# Designing a minibinder for a PIN domain protein

A binder for this site must cover a mixed surface, where hydrophobic side chains lie among acidic and basic residues. The problem is to bury the nonpolar patches without stripping water from charges that get no partner in return. The target is a PIN domain-containing protein from the TACK group, and the binder has 73 residues.

Target sequence: MKRRVYVNKRKFRVLLDTSFILPFLGFKTDEVVMKTLPKLRNYDLYYSDLSLLEALWKIVKVIKREDLGIVVEGLKLIKRDLSLLDIDERAVEVALTLYICGHKDLIDNLLYGIAVSKNTKFLTVDKTLKDFVKEQGYVDVFIHPEELE

Starting binder sequence: NFFAELFGDDDDDGGLSAEEIEELDEEFEEFLREHADESANDPAVRRRRLENGLDPRYAYFFLFMMRRLARRQ

The predicted pose of the binder on its target:
């Protein structure tokens, strides 16, 4: 009964970290991520070319010619069903500040910076960056798989 | 049985009943048949993919879920 009260609208905007991009390209990742995939249909989903690049760097270590069709079809799906967010000057400023302050994962810093700049949630399984940004006084835009419906 | 393996013996079943999981597996198997990957006929290809965590089912899984959702609307 309570579900009928809610119009089935997309709940909010979510930027996906790399772990959530890999399955679209055919690559198994953590079970928590895999179980989250059905829930993603309820949200307005975004991706960054940074996550694609990071995923491709992992993929090139094992990819063969006969696998290319799988990855290409996955990319078509990403471009059809997800929306691209670009890096901007605010994202870079946030990311470099976090790096200078001690968080040495520049790609994750940039993804966080994009989420801040574009007013999205940032979906990740990694809670370490969340703790770090809170210590530095930055806004908590994180959402974790257990918080999705 | 992709959905059964993912959700079967776990408390976090994404809100899916055992009957829903069975229906999803039947529909997904038919969907995968339509997207057959002939390279997977080679046992060496299947073995290498398994060792490296590559499974075409993951790439098609979200497409399947989105198409199923869209048809209900």
């Amino acid at each position: 009964m309570k579900r009928r009260v809610y119009v089935n609208k997309r709940k909010f905007r979510v930027l996906l970290d790399t772990s959530f991009i890999l399955p679209f390209l055919g690559f198994k990742t953590d079970e928590v991520v895999m179980k989250t995939l059905p829930k993603l249909r309820n949200y307005d989903l975004y991706y960054s070319d940074l996550s694609l690049l990071e995923a491709l760097w992992k993929i090139v270590k094992v990819i063969k010619r006969e696998d290319l069709g799988i990855v290409v079809e996955g990319l078509k799906l990403i471009k059809r069903d997800l929306s691209l967010l670009d890096i901007d000057e605010r994202a870079v400023e946030v990311a470099l500040t976090l790096y200078i302050c001690g968080h040495k994962d520049l790609i994750d810093n940039l993804l966080y910076g994009i989420a801040v700049s574009k007013n999205t949630k940032f979906l990740t399984v990694d809670k370490t960056l969340k703790d770090f940004v809170k210590e530095q006084g930055y806004v908590d835009v994180f959402i974790h798989p257990e918080e999705l419906e | 049985n992709f959905f059964a393996e993912l959700f079967g013996d776990d408390d976090d079943d994404g809100g899916l009943s055992a009957e829903e999981i069975e229906e999803l597996d039947e529909e997904f198997e038919e969907f995968l048949r339509e997207h057959a990957d002939e390279s997977a006929n080679d046992p060496a290809v299947r073995r290498r993919r398994l060792e490296n965590g590559l499974d075409p089912r993951y790439a098609y899984f979200f497409l399947f879920m989105m198409r199923r959702l869209a048809r209900r609307q």

Initially, the binder's helix 4 lies across target F24, L37, I70 and L77, its helix 3 faces acidic target E66 and D67, and its helix 1 sits near target P38. All structures are computed, as is every verdict on whether binding rises, falls or holds; nothing is measured. Substitutions always refer to the binder, and the starting design serves as the first lead.

1. The first design combines G14F, A59V and L63I. Loop residue G14 has no stable contact, while in helix 4, A59 makes a backbone hydrogen bond with target P23 and L63 touches target L77. The predicted result is an improvement, and this becomes the current lead. F14 meets target P38 and hydrogen-bonds through its backbone to R41, V59 nestles against target L25, E73 and G74, and I63 retains target L77. Extra nonpolar burial probably helps, though the three contributions cannot be separated.

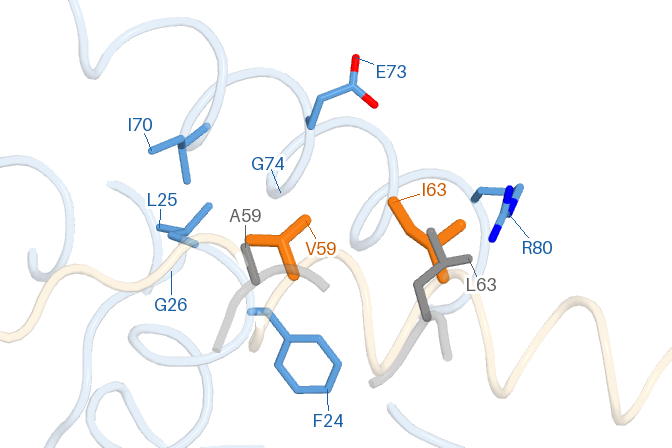
A59V and L63I near target L25, E73 and G74, with old side chains gray, new ones orange and target residues blue. The close-ups each come from a single predicted structure, whose polar contacts are dashed; the text goes by what most predictions agree on, which may be fewer bonds.

2. Next come S39D, R49Y and I63L. Loop residue S39 grazes target E66, and I63 touches target L77. In helix 3, R49 forms a salt bridge with target D67 and hydrogen-bonds to the E66 backbone. The changes seem to hurt predicted binding badly. No reliable binding pose emerges, but removing a cation and adding an anion beside an acidic patch is a plausible cause.

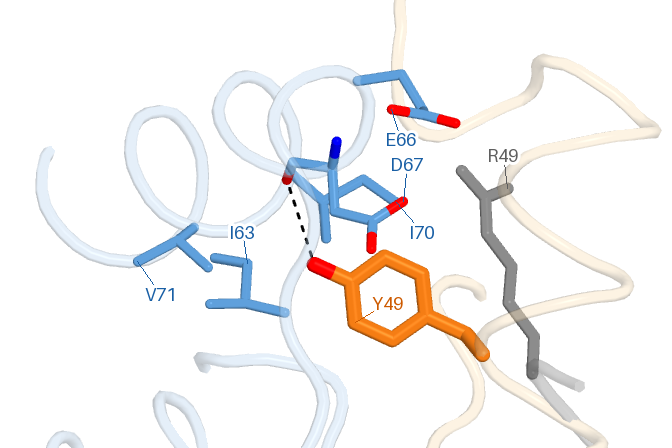
R49Y near target E66, D67 and I70.

3. N52R replaces a helix 3 residue resting against target V62. Set against the current lead, the variant's computed binding is far inferior. R52 gains a hydrogen bond to the target V62 backbone, contact with K64 and a salt bridge to D67. However, binder R48 loses target K64 and E66, and binder V45 loses target E66, suggesting that the new arginine displaces its neighbors.

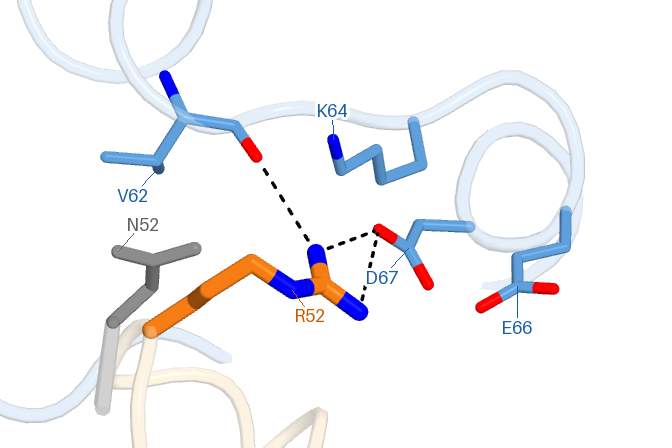
N52R among target V62, K64, E66 and D67.

4. This design carries F14E, P56Y and V59M. F14 touches target P38 and R41, P56 at the start of helix 4 touches target I70, and V59 meets target L25, E73 and G74. Predicted affinity comes out far behind. E14 only brushes target K35 and K39. Y56 and M59 reach additional residues, but binder L54 loses target G26, D67 and I70, so both crowding and the missing ring may contribute.

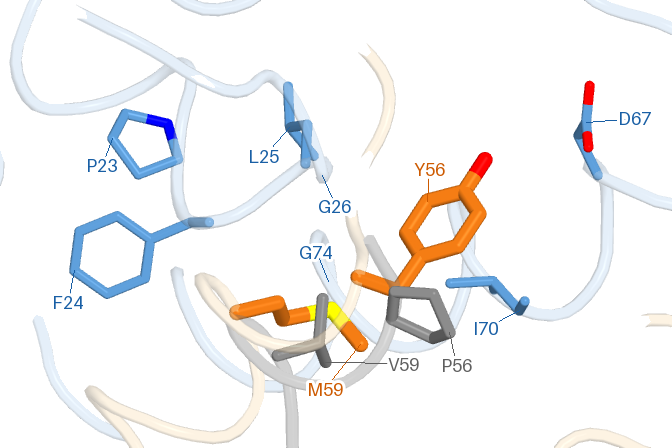
V59M and P56Y near target F24, G26 and I70.

5. R49H, L54N and V59K alter the partner of target D67, a loop leucine touching target G26, F27, D67 and I70, and the valine beside target G74. Under these substitutions, modelled affinity goes down sharply. The complex cannot be placed with confidence. Likely costs include a lost salt bridge and polar groups replacing buried hydrocarbon.

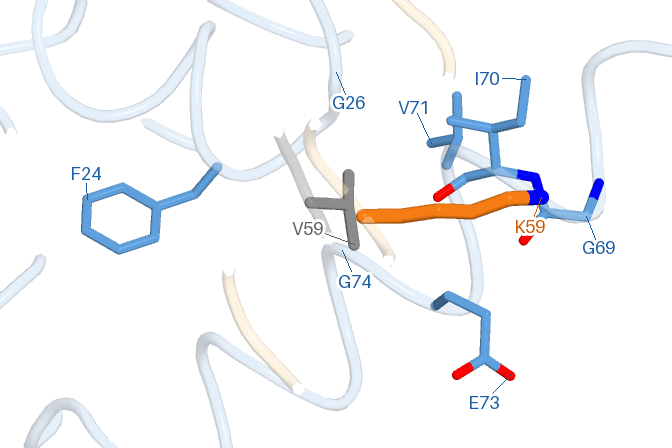
V59K near target I70, E73 and G74, with the variant laid onto the earlier design's pose.

6. V45I adds one carbon to a helix 3 residue lying against target E66. What happens to predicted binding is that it goes down. I45 still touches target E66, and binder F61 picks up target P38, so the contacts do not explain the loss.

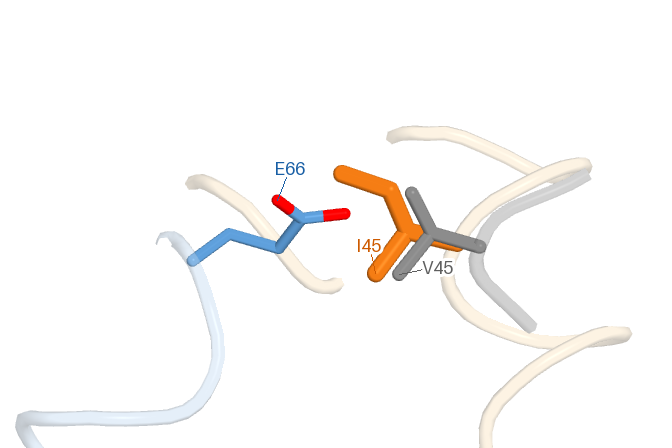
V45I beside target E66.

7. V59F puts a ring where valine meets target L25, E73 and G74. In computed terms, it is a large setback. F59 reaches target L77 but gives up L25, while binder F14 loses target P38 and binder M66 loses target D81. The ring may be too bulky, shifting the binder as a whole.

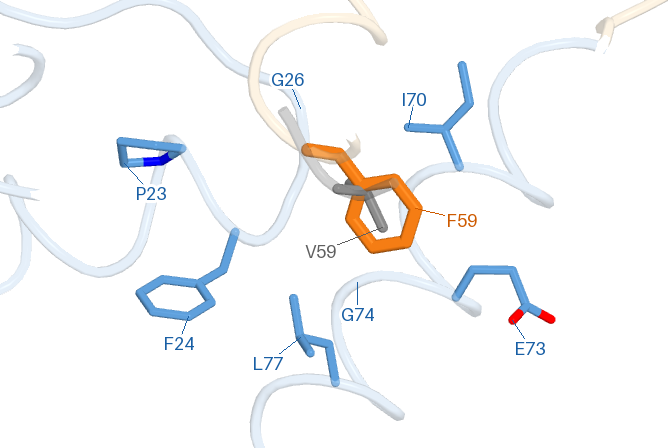
V59F near target E73, G74 and L77.

8. F7M, R48K and F62I arrive together. F7 in helix 1 touches target L37 and P38, R48 lies against target K64 and pairs with E66 and D67, and F62 in helix 4 covers target F24, L37 and L77. The combination seems to do essentially nothing to predicted binding, so the current lead stays. M7 keeps target P38, K48 has no lasting contact, and I62 retains the ring's partners while adding target P23. Either each change is tolerated, or gains and losses cancel.

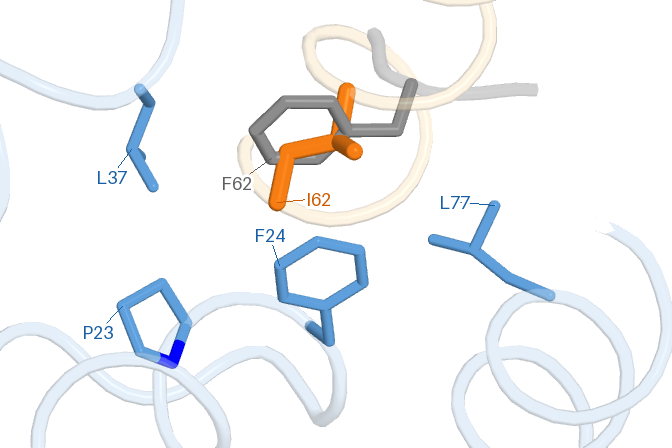
F62I among target P23, F24, L37 and L77.

9. V59I slightly lengthens the side chain facing target L25, E73 and G74. Modelled binding proves inferior to that of the current lead. I59 adds target G26, I70 and L77, but binder M66 loses target D81, as it does with V59F. Space here appears tight, and touching more residues need not mean fitting better.

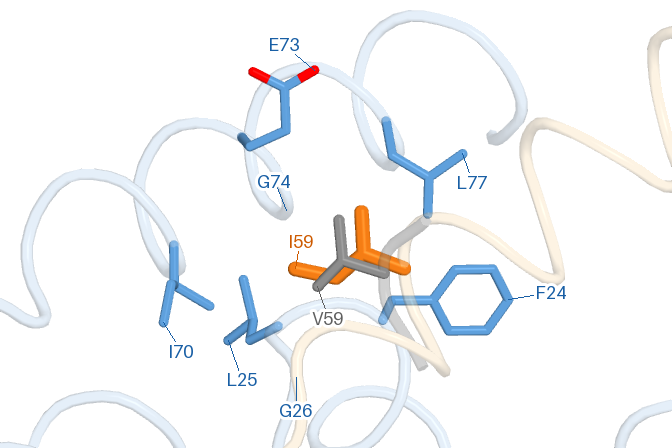
V59I among target L25, I70, G74 and L77.

10. R49N, V59I and F62P change the arginine paired with target D67, the valine against target L25 and the ring over target F24, L37 and L77. Expected affinity comes out far behind. No dependable pose is found. V59I is already unfavorable alone, asparagine cannot form the salt bridge, and proline probably distorts helix 4.

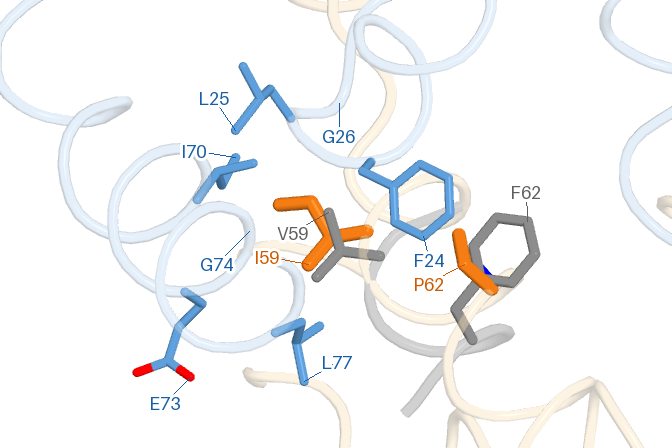
V59I and F62P near target F24, L25 and L77.

11. The substitutions here are F7W, D12Y and Y58W. F7 touches target L37 and P38, loop residue D12 has no regular partner, and Y58 in helix 4 spans target G26, F27, K28 and M34. Under this set, predicted affinity goes down. Y12 hydrogen-bonds to the backbone of target M34 and K35, but W7 makes no persistent contact and W58 touches only target M34 and L37. The lost packing may outweigh the new bonds.

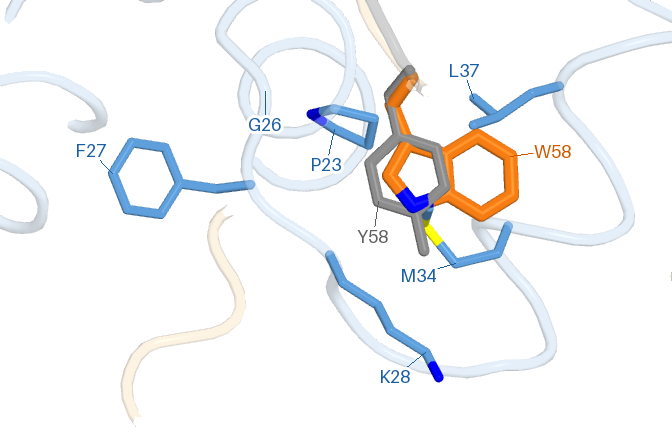
Y58W near target G26, F27, K28, M34 and L37.

12. F62M, I63V and M66H all fall in helix 4, where F62 covers target F24, L37 and L77, I63 touches L77 and M66 touches D81. Computed binding declines. M62 loses target L77, while V63 and H66 keep their predecessors' partners. Thinner hydrophobic coverage around target L77 is a possible reason.

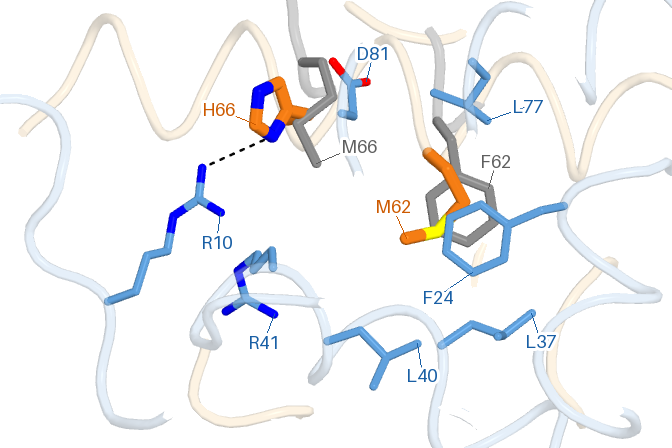
F62M and M66H near target F24, L37, L77 and D81.

13. M66F alone replaces the methionine touching target D81. The prediction is an improvement, and this design becomes the current lead. F66 contacts target F24, R41, L45, L77 and D81, and binder F14 and F61 gain packing nearby. The ring seems to fill a largely nonpolar hollow that methionine leaves open.

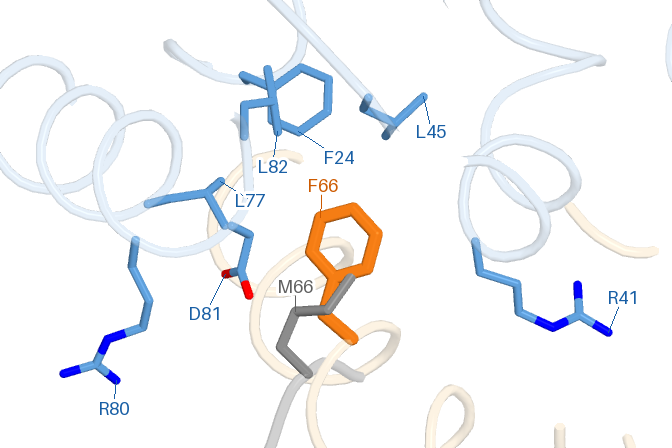
M66F among target F24, R41, L45, L77 and D81.

14. N52R returns, now alongside F66, again replacing the asparagine against target V62. The substitution seems to hurt modelled binding. R52 forms salt bridges with both target E66 and D67, yet binder R48 again loses target K64 and binder V45 loses target E66. Competition within helix 3 remains the likely explanation.

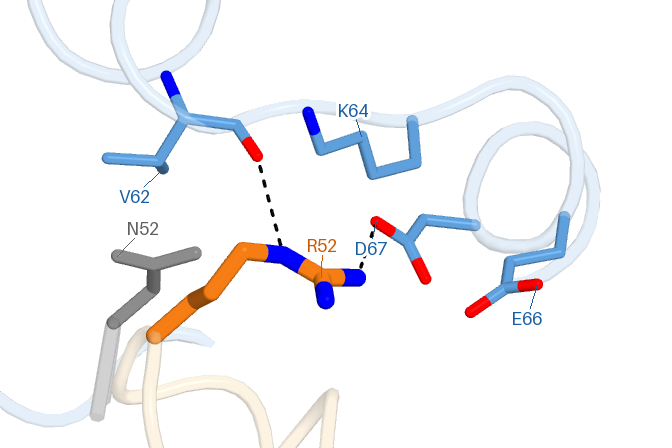
N52R beside target V62, K64, E66 and D67.

15. F61R swaps out the helix 4 ring lying on target L37 and P38. Against the current lead, predicted binding is far inferior. R61 finds no stable partner, binder M65 loses target P38 and binder F66 loses target L77. A flexible, charged side chain probably cannot cover this nonpolar patch, and the neighboring packing suffers too.

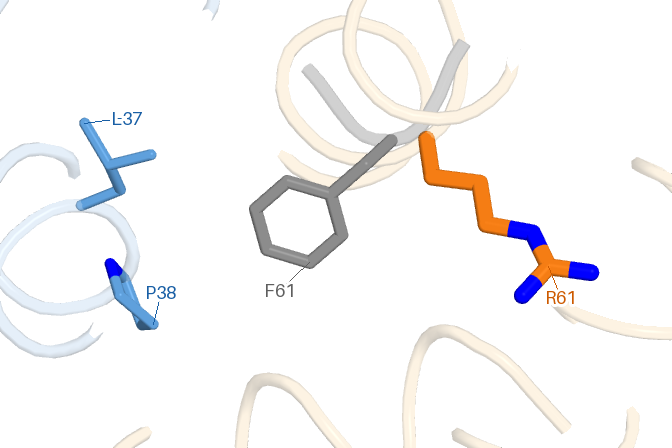
F61R near target L37 and P38.

16. This design makes F14D, R49M and P56A. F14 now touches target P38, K39 and R41, R49 binds target E66 and D67, and P56 touches target I70. Computed affinity comes out well behind, by a large margin. D14 merely skims target K39, and M49 touches target D67 without a salt bridge. A56 keeps target I70, but binder L54 loses it along with G26. Several anchors apparently weaken at once.

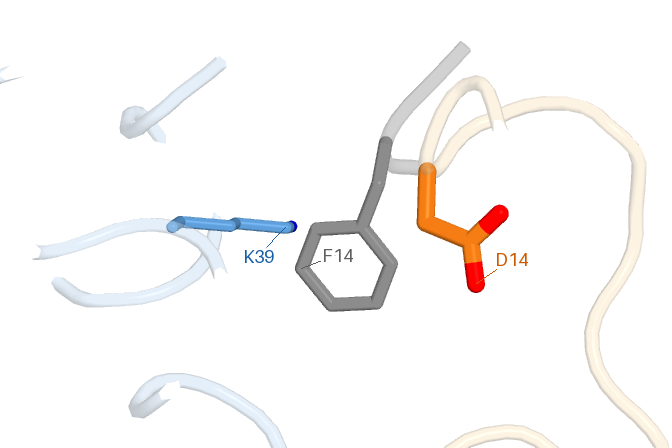
F14D near target K39, with the old binder laid onto the new pose.

17. F14D is combined with G53Y and A70W. F14 lies against target P38, K39 and R41, loop residue G53 makes a backbone hydrogen bond with target K28, and A70 in helix 4 has no consistent contact. Predicted affinity drops steeply. The binder has no trustworthy pose. Losing the ring or straining the glycine loop could be responsible, and the tryptophan's role is unknown.

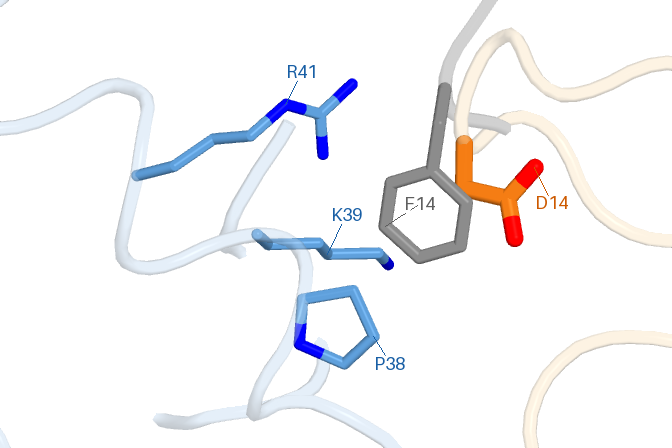
F14D near target P38, K39 and R41, with the variant laid onto the earlier design's pose.

The best overall is design 13, carrying G14F, A59V, L63I and M66F. It is predicted to bind far better than the start, with a confidently modelled interface.

Final binder sequence: NFFAELFGDDDDDFGLSAEEIEELDEEFEEFLREHADESANDPAVRRRRLENGLDPRYVYFFIFMFRRLARRQ

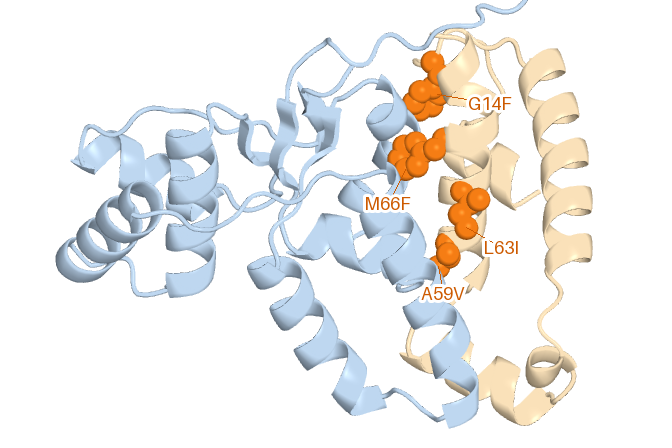
The final complex, with the target pale blue, the binder pale orange and side chains that differ from the start as orange spheres.

The predictions favor a hydrophobic helix 4 face with side chains sized to each site. Phenylalanine suits binder position 61, over target L37 and P38, and position 66, near target F24, L45 and L77. Position 62 appears to accept phenylalanine or isoleucine, while position 59 prefers valine to the larger isoleucine or phenylalanine.

Around that core, the favored design keeps F14 against target P38 and R41, R49 paired with target D67, and the G53–D55 loop along target G26–K28, with Y58 and I63 adding packing. Evidence for these is less direct, since none is changed alone. The predictions argue against arginine at binder positions 52 and 61, isoleucine at 45 and, more tentatively, acidic residues at 14 or proline at 62. Above all, they discourage gaining a new contact at the expense of established ones nearby.